User: The target is the HitA protein from Betaproteobacteria: MTDCIFCKIVSKDIPASIVYEDDDMVCFKDINPSAPVHLLLIPKTHFDSLAHAKPEHEALLGKMMMKVPQIAADNGLANGFKTQINTGKGGGQEVFHLHIHILGRPA

The starting minibinder is: SSRRELRRLERRLERIQRALLRMSRAATRLAKRVRADDSISPGEKKRIFEAILKILMAIVRADNPVEDMLEEVRRALQ

Folding the sequences together gives this model.
């Protein structure tokens, strides 16, 4: 029942290390990184997970996925990166605001 | 009775959940005050914001099992 921490980052109530932002999405560094580069790409519109996506989220999800390679390349991952979405508690999701992990080791 | 015990557990879990919410909102207010304080250097602000984000993530991680337990108790009360 806590307020959404990622919505607070979108609203700028909580500053984060933002590496990319547009009208639809924001990407910032994970505060507890599990790789040398660990980024979180989130929509500005809140929905809990990929399993909660509705037809109106289709274009947004497409935009987000298409942006991942550029964000990765701009952050040292042009040689390759892992793209991961954890869906639900069984998938290891801890923050229930959809997010795409971008992970890797810079070359 | 077991039903009375389940209702007592439900109320205790709800109290914990409300306390976590208050802590989350307090940490957010602190972040807003630090952001607005021009006497704090950018380097100091960065370190403070990183600590606040870690606290907020710890609150999320504590809240998740409380929510799980509440779901279980409420199912048992149906």
């Amino acid at each position: 029942m806590t307020d959404c921490i990622f919505c607070k980052i979108v609203s700028k109530d909580i500053p984060a290390s933002i590496v990319y932002e547009d009208d639809d999405m924001v990407c910032f560094k994970d505060i507890n990184p599990s790789a040398p580069v660990h980024l979180l790409l989130i929509p500005k519109t809140h929905f809990d997970s990929l399993a909660h996506a509705k037809p109106e989220h289709e274009a947004l999800l497409g935009k987000m996925m298409m942006k991942v390679p550029q964000i990765a390349a701009d952050n040292g991952l042009a040689n390759g990166f892992k793209t991961q979405i954890n869906t639900g508690k069984g998938g290891g999701q801890e923050v229930f605001h959809l997010h795409i992990h971008i992970l890797g080791r810079p070359a | 009775s077991s039903r009375r015990e389940l209702r007592r557990l439900e109320r205790r879990l709800e109290r914990i959940q409300r306390a976590l919410l208050r802590m989350s909102r307090a940490a957010t207010r602190l972040a807003k005050r630090v952001r607005a304080d021009d006497s704090i250097s950018p380097g100091e602000k960065k370190r403070i914001f990183e600590a606040i984000l870690k606290i907020l993530m710890a609150i999320v991680r504590a809240d998740n099992p409380v929510e799980d337990m509440l779901e279980e108790v409420r199912r048992a009360l149906q």

All structures and outcomes discussed here are computed predictions, with no assay behind them. What happens with A to L at position 27 and R to Q at position 35 of the binder?

Reply: Predicted binding is stronger, and this mutant becomes the best design so far. On the first helix, Q35 keeps arginine's hydrogen bonds to the backbone of target K12 and D13 and adds packing against P15. L27 grazes target I14, where alanine had no steady contact. Either swap could supply the gain.

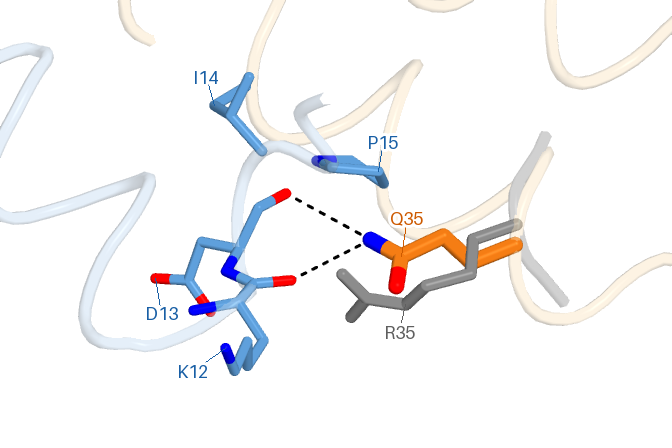
R to Q at position 35 is shown near target K12, D13 and P15, with the old side chain gray, the new orange and target residues blue. Each close-up shows one of several predicted models, with close polar atoms joined by dashes; a bond that most other predictions lack is treated as absent in the text.

User: What about T to L at position 28 and R to Y at position 61?

Reply: Predicted binding is far weaker. L28 still touches target K8 and I14 but cannot make threonine's hydrogen bond to K8. On the second helix, Y61 meets target E94 without arginine's salt bridge. Binder S24, K32 and Q35 also lose polar links, suggesting that packing alone is a poor substitute.

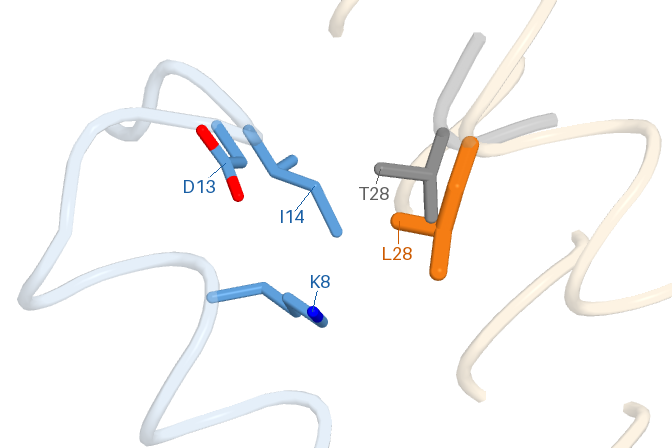
T to L at position 28 appears beside target K8, D13 and I14.

User: And R to E at position 25 with T to R at position 28?

Reply: These are expected to hurt badly. E25 gives up the salt bridge to target D3, while R28 puts a positive charge beside target K8, where threonine offered a hydrogen bond. Repulsion probably contributes, and binder S24 loses its bond to K8 too.

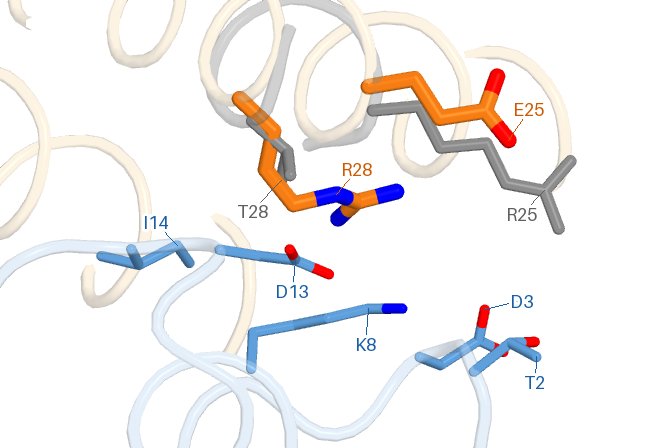
R to E at position 25 and T to R at position 28 appear with target D3 and K8.

User: How do A to F at position 31 and L to V at position 53 fare?

Reply: Predicted binding is much weaker. F31 presses against target D13, I14 and P15, which alanine only brushed, while the shorter V53 trades target I14 and A16 for P15. Binder Q35 loses both backbone bonds, so the redistributed bulk may shift how the helices sit.

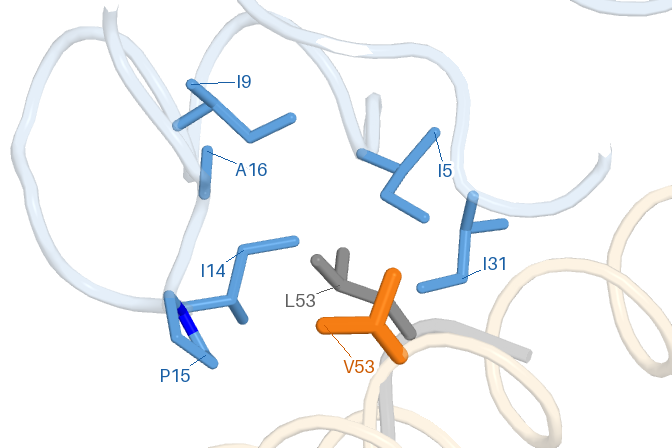
L to V at position 53 is drawn among target I14, P15, A16 and I31.

User: What about K to R at position 32 and M to S at position 57?

Reply: The pair is expected to hurt. R32 retains the salt bridge to target D13 but loses lysine's packing there. S57 gains a hydrogen bond to target N32, which may not repay losing methionine's hydrophobic contacts with target I5 and V95.

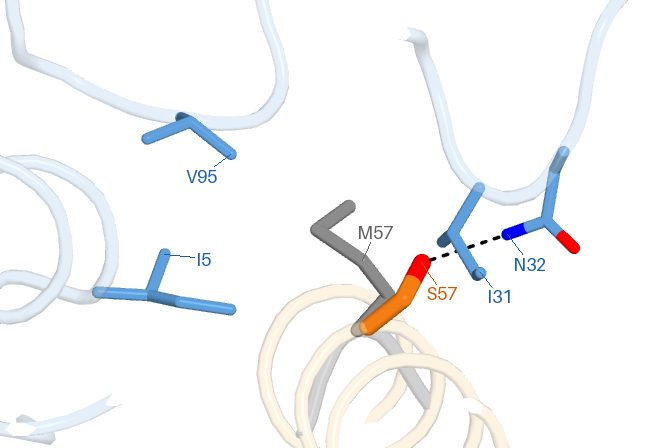
M to S at position 57 is shown with target I5, N32 and V95.

User: And Q to K at position 35 with L to I at position 53?

Reply: Predicted binding is about the same, so neither is kept. I53 covers target I14, A16 and I31 as leucine does, consistent with their similar size and chemistry. K35 still reaches target P15 and the K12 backbone, though the bond to D13 goes.

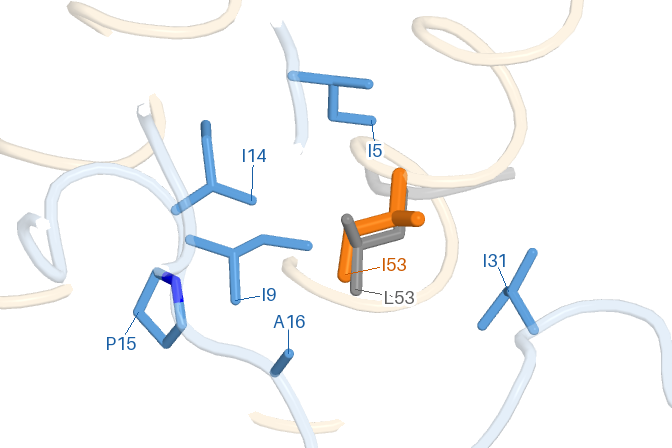
L to I at position 53 appears among target I14, A16 and I31.

User: What comes of S to W at position 24 and L to W at position 56?

Reply: Predicted binding is far weaker. S24 had bonded to target K8, and L56 had rested against target I5 and I14. Two large rings may not fit, but this mutant cannot be placed reliably, so its contacts are unknown.

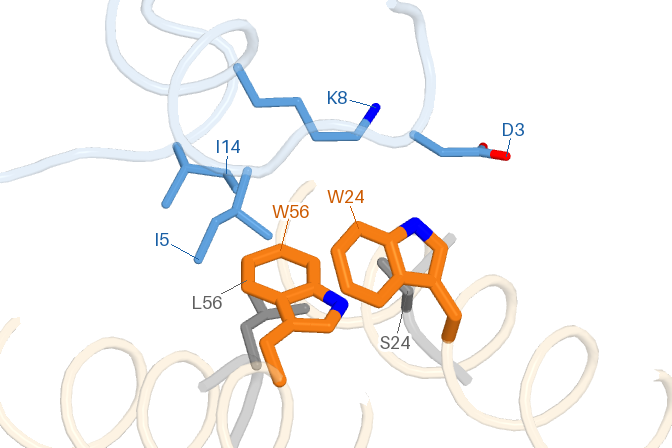
S to W at position 24 and L to W at position 56 appear with target I5, K8 and I14.

User: How about R to N at position 25 and Q to N at position 35?

Reply: They are expected to hurt. N25 lacks the charge to form a salt bridge with target D3. N35, one carbon shorter than glutamine, loses the backbone bonds to target K12 and D13 and only skims P15, suggesting that reach matters here.

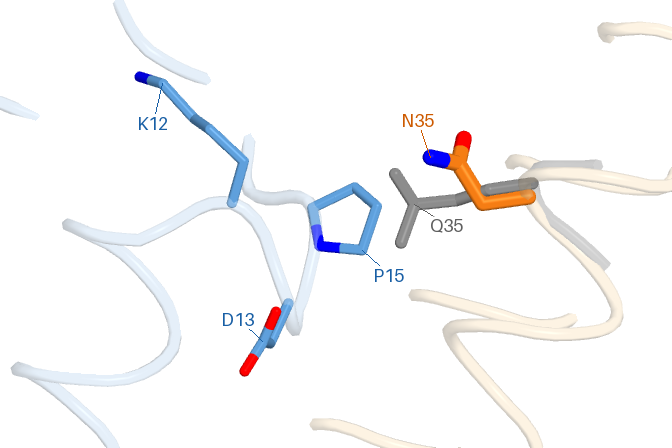
Q to N at position 35 is drawn beside target K12, D13 and P15.

User: And L to Q at position 53 with L to I at position 56?

Reply: Predicted binding hardly changes, and the best design so far stands. Q53 loses target I14 but keeps A16 and I31, and its amide bonds to the P15 backbone, perhaps compensating. I56 holds target I5 while letting go of I14.

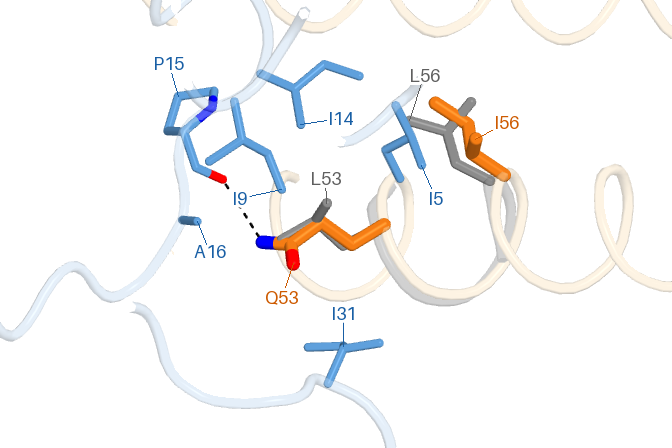
L to Q at position 53 and L to I at position 56 appear with target I5, I14, P15 and A16.

User: What about K to R at position 54 and D to L at position 68?

Reply: Little change is expected, and neither swap carries forward. R54 lies against target I31 as lysine does. L68 touches target K89 without aspartate's salt bridge, which suggests that bridge is dispensable.

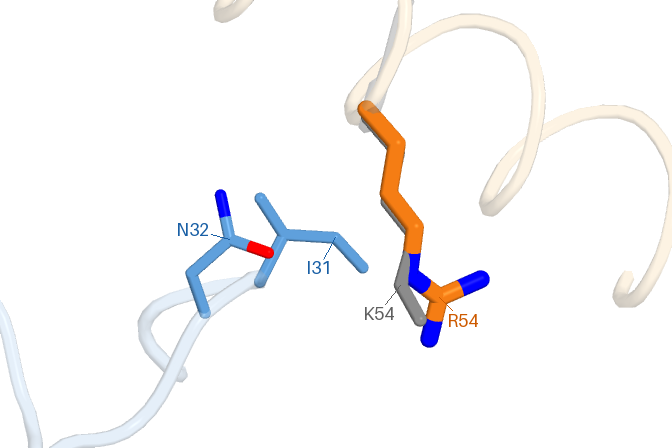
K to R at position 54 is shown near target I31 and N32.

User: And Q to K at position 35 with L to E at position 56?

Reply: Predicted binding stays level, so this mutant is set aside. K35 keeps only the backbone bond to target K12. Despite its charge, E56 contacts target I5 and I14 as leucine does, presumably through the carbon portion of its side chain.

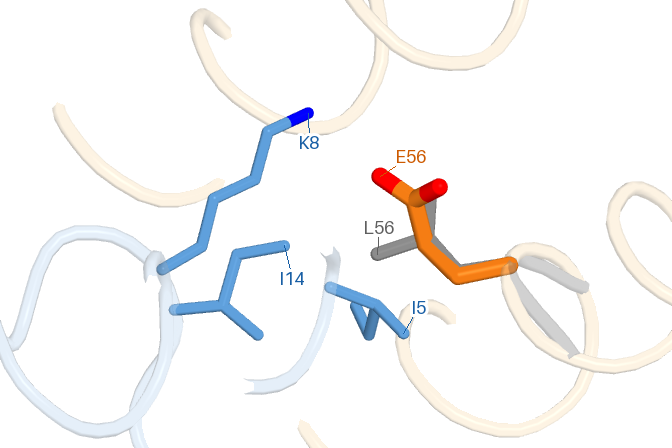
L to E at position 56 appears beside target I5, K8 and I14.

User: What do R to H at position 25 and I to R at position 52 do?

Reply: They are expected to hurt greatly. R25 had paired with target D3, and I52 had lightly touched target I14. No dependable bound arrangement emerges, so a lost salt bridge or a poorly accommodated charge is only a possible cause.

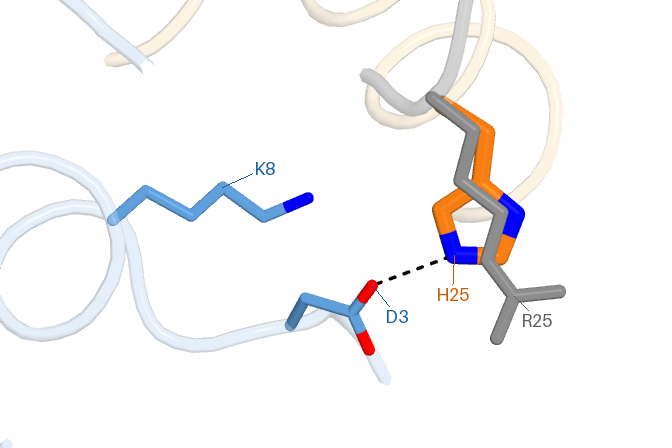
R to H at position 25 is drawn with target D3 and K8.

User: How about L to E at position 21 and N to H at position 64?

Reply: Predicted binding is weaker. L21 had touched target D3, whereas E21 contacts M1 and bonds to its backbone. H64 preserves the backbone bond to target E94 and adds packing with E94 and F96, while binder D68 stops packing against target K89. These contacts do not readily explain the decline.

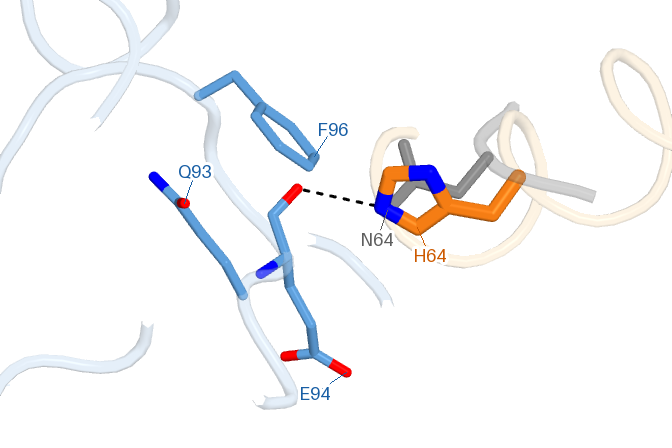
N to H at position 64 is shown near target E94 and F96.

User: And T to R at position 28 with L to W at position 53?

Reply: Predicted binding is much weaker. R28 finds a salt bridge to target D3 but again replaces the hydrogen bond to K8 with a like charge. W53 leaves target I14 and A16 for I5, F6 and I9. Binder S24 and Q35 lose their hydrogen bonds, possibly because the added bulk displaces the first helix.

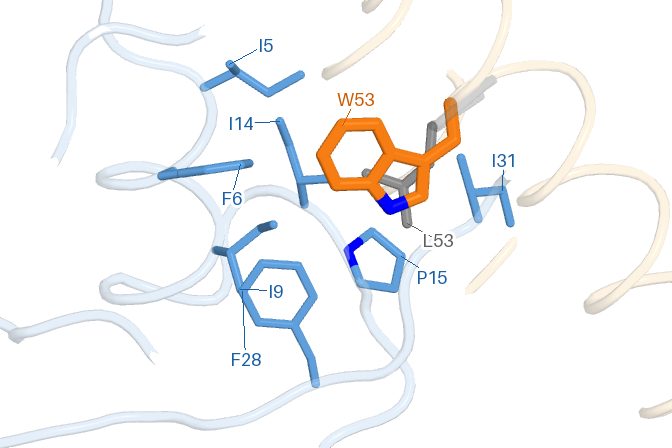
L to W at position 53 appears among target I5, F6, I9 and I31.

User: What about E to W at position 50 and K to L at position 54?

Reply: These swaps are expected to hurt. Both positions touch target I31 before and after, so the contacts offer no clear reason. The more hydrophobic side chains gain no new partners.

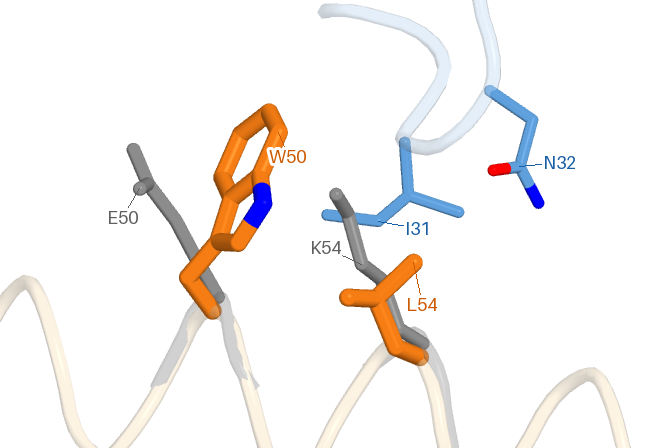
E to W at position 50 and K to L at position 54 appear with target I31 and N32.

User: And L to E at position 56 with V to A at position 66?

Reply: Predicted binding is stronger, making this the best design so far. E56 retains leucine's contacts with target I5 and I14, and position 66 has no steady target contact either way. Elsewhere, binder A31 settles against target I14 and binder D63 bonds to the backbone of target M1, though some other packing is lost. Since E56 also featured in a neutral mutant, it cannot take the credit alone.

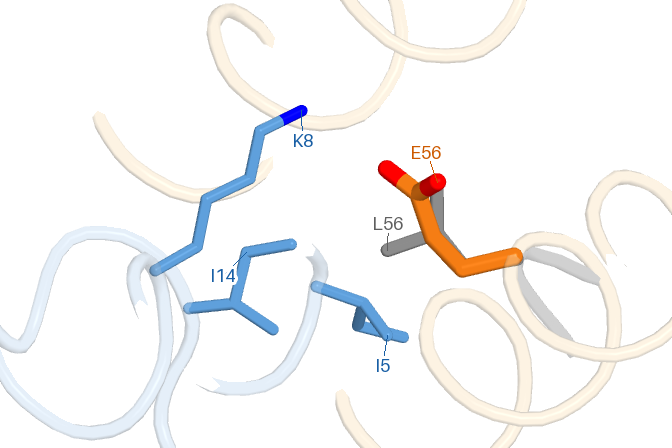
L to E at position 56 is drawn with target I5, K8 and I14.

User: What follows from L to M at position 53 and M to W at position 57?

Reply: Predicted binding is weaker. W57 keeps target V95 and adds I5, but M53 drops target I9 and A16, and binder Q35 loses both backbone bonds. Those losses may outweigh the ring's extra packing.

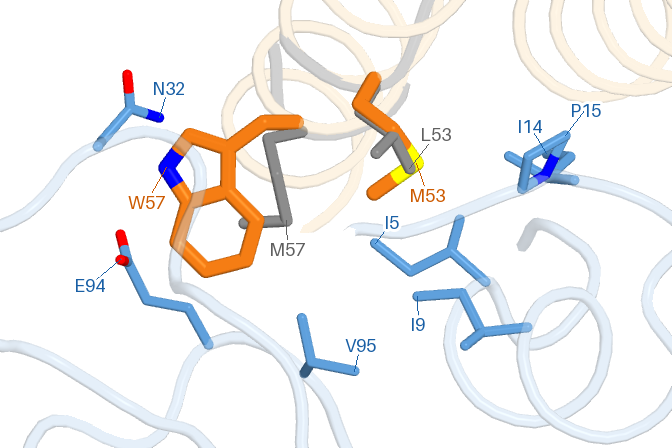
L to M at position 53 and M to W at position 57 appear with target I5, I9, I14 and V95.

User: And M to I at position 23 with P to R at position 65?

Reply: The pair is expected to help, and both are kept. Neither position steadily contacts the target, before or after. Binder I52 now packs against target I14, while binder D68 loses packing with target K89. Replacing proline may alter the second helix, but the contacts leave the cause unsettled.

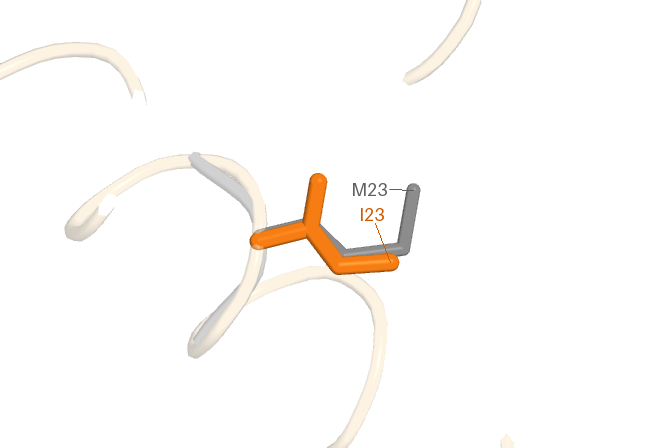
M to I at position 23 is shown with no target residue close enough to draw.

User: Which design comes out best overall?

Reply: It carries L27, Q35, E56, A66, I23 and R65, with far stronger predicted binding than the start and a confidently modelled interface: SSRRELRRLERRLERIQRALLRISRALTRLAKRVQADDSISPGEKKRIFEAILKIEMAIVRADNRAEDMLEEVRRALQ

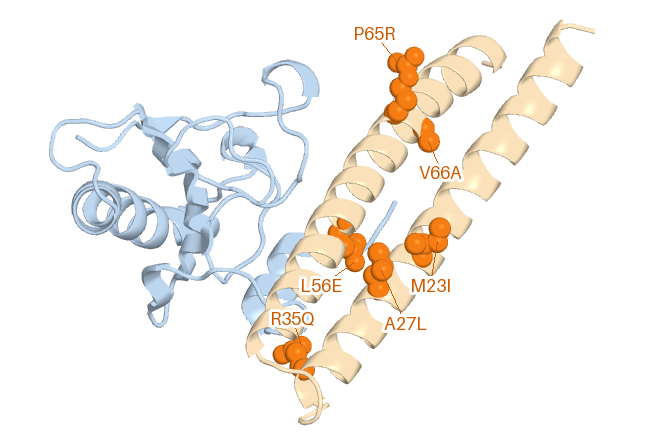
The final complex shows the target in pale blue, the binder in pale orange and the changed side chains as orange spheres.

User: What does this target want from a binder?

Reply: The predictions favor polar contacts alongside a hydrophobic patch, though paired swaps make individual roles inferences. On the binder's first helix, that means small hydroxyl groups at 24 and 28 for target K8, positive charges at 25 and 32 for target D3 and D13, and a donor at 35 long enough to reach the target backbone around K12.

On the second helix, they favor a leucine-sized side chain at 53 touching target A16 and I31. Isoleucine and glutamine appear tolerated, whereas mutants with valine, methionine or tryptophan lose A16 and fare worse. Position 56 accepts leucine, isoleucine or glutamate against target I5, while binder M57 covers target V95, and binder R61 and N64 meet target E94.

The predictions argue against leucine or arginine at 28, giving up R25, shortening Q35, and adding large aromatic rings to the interface.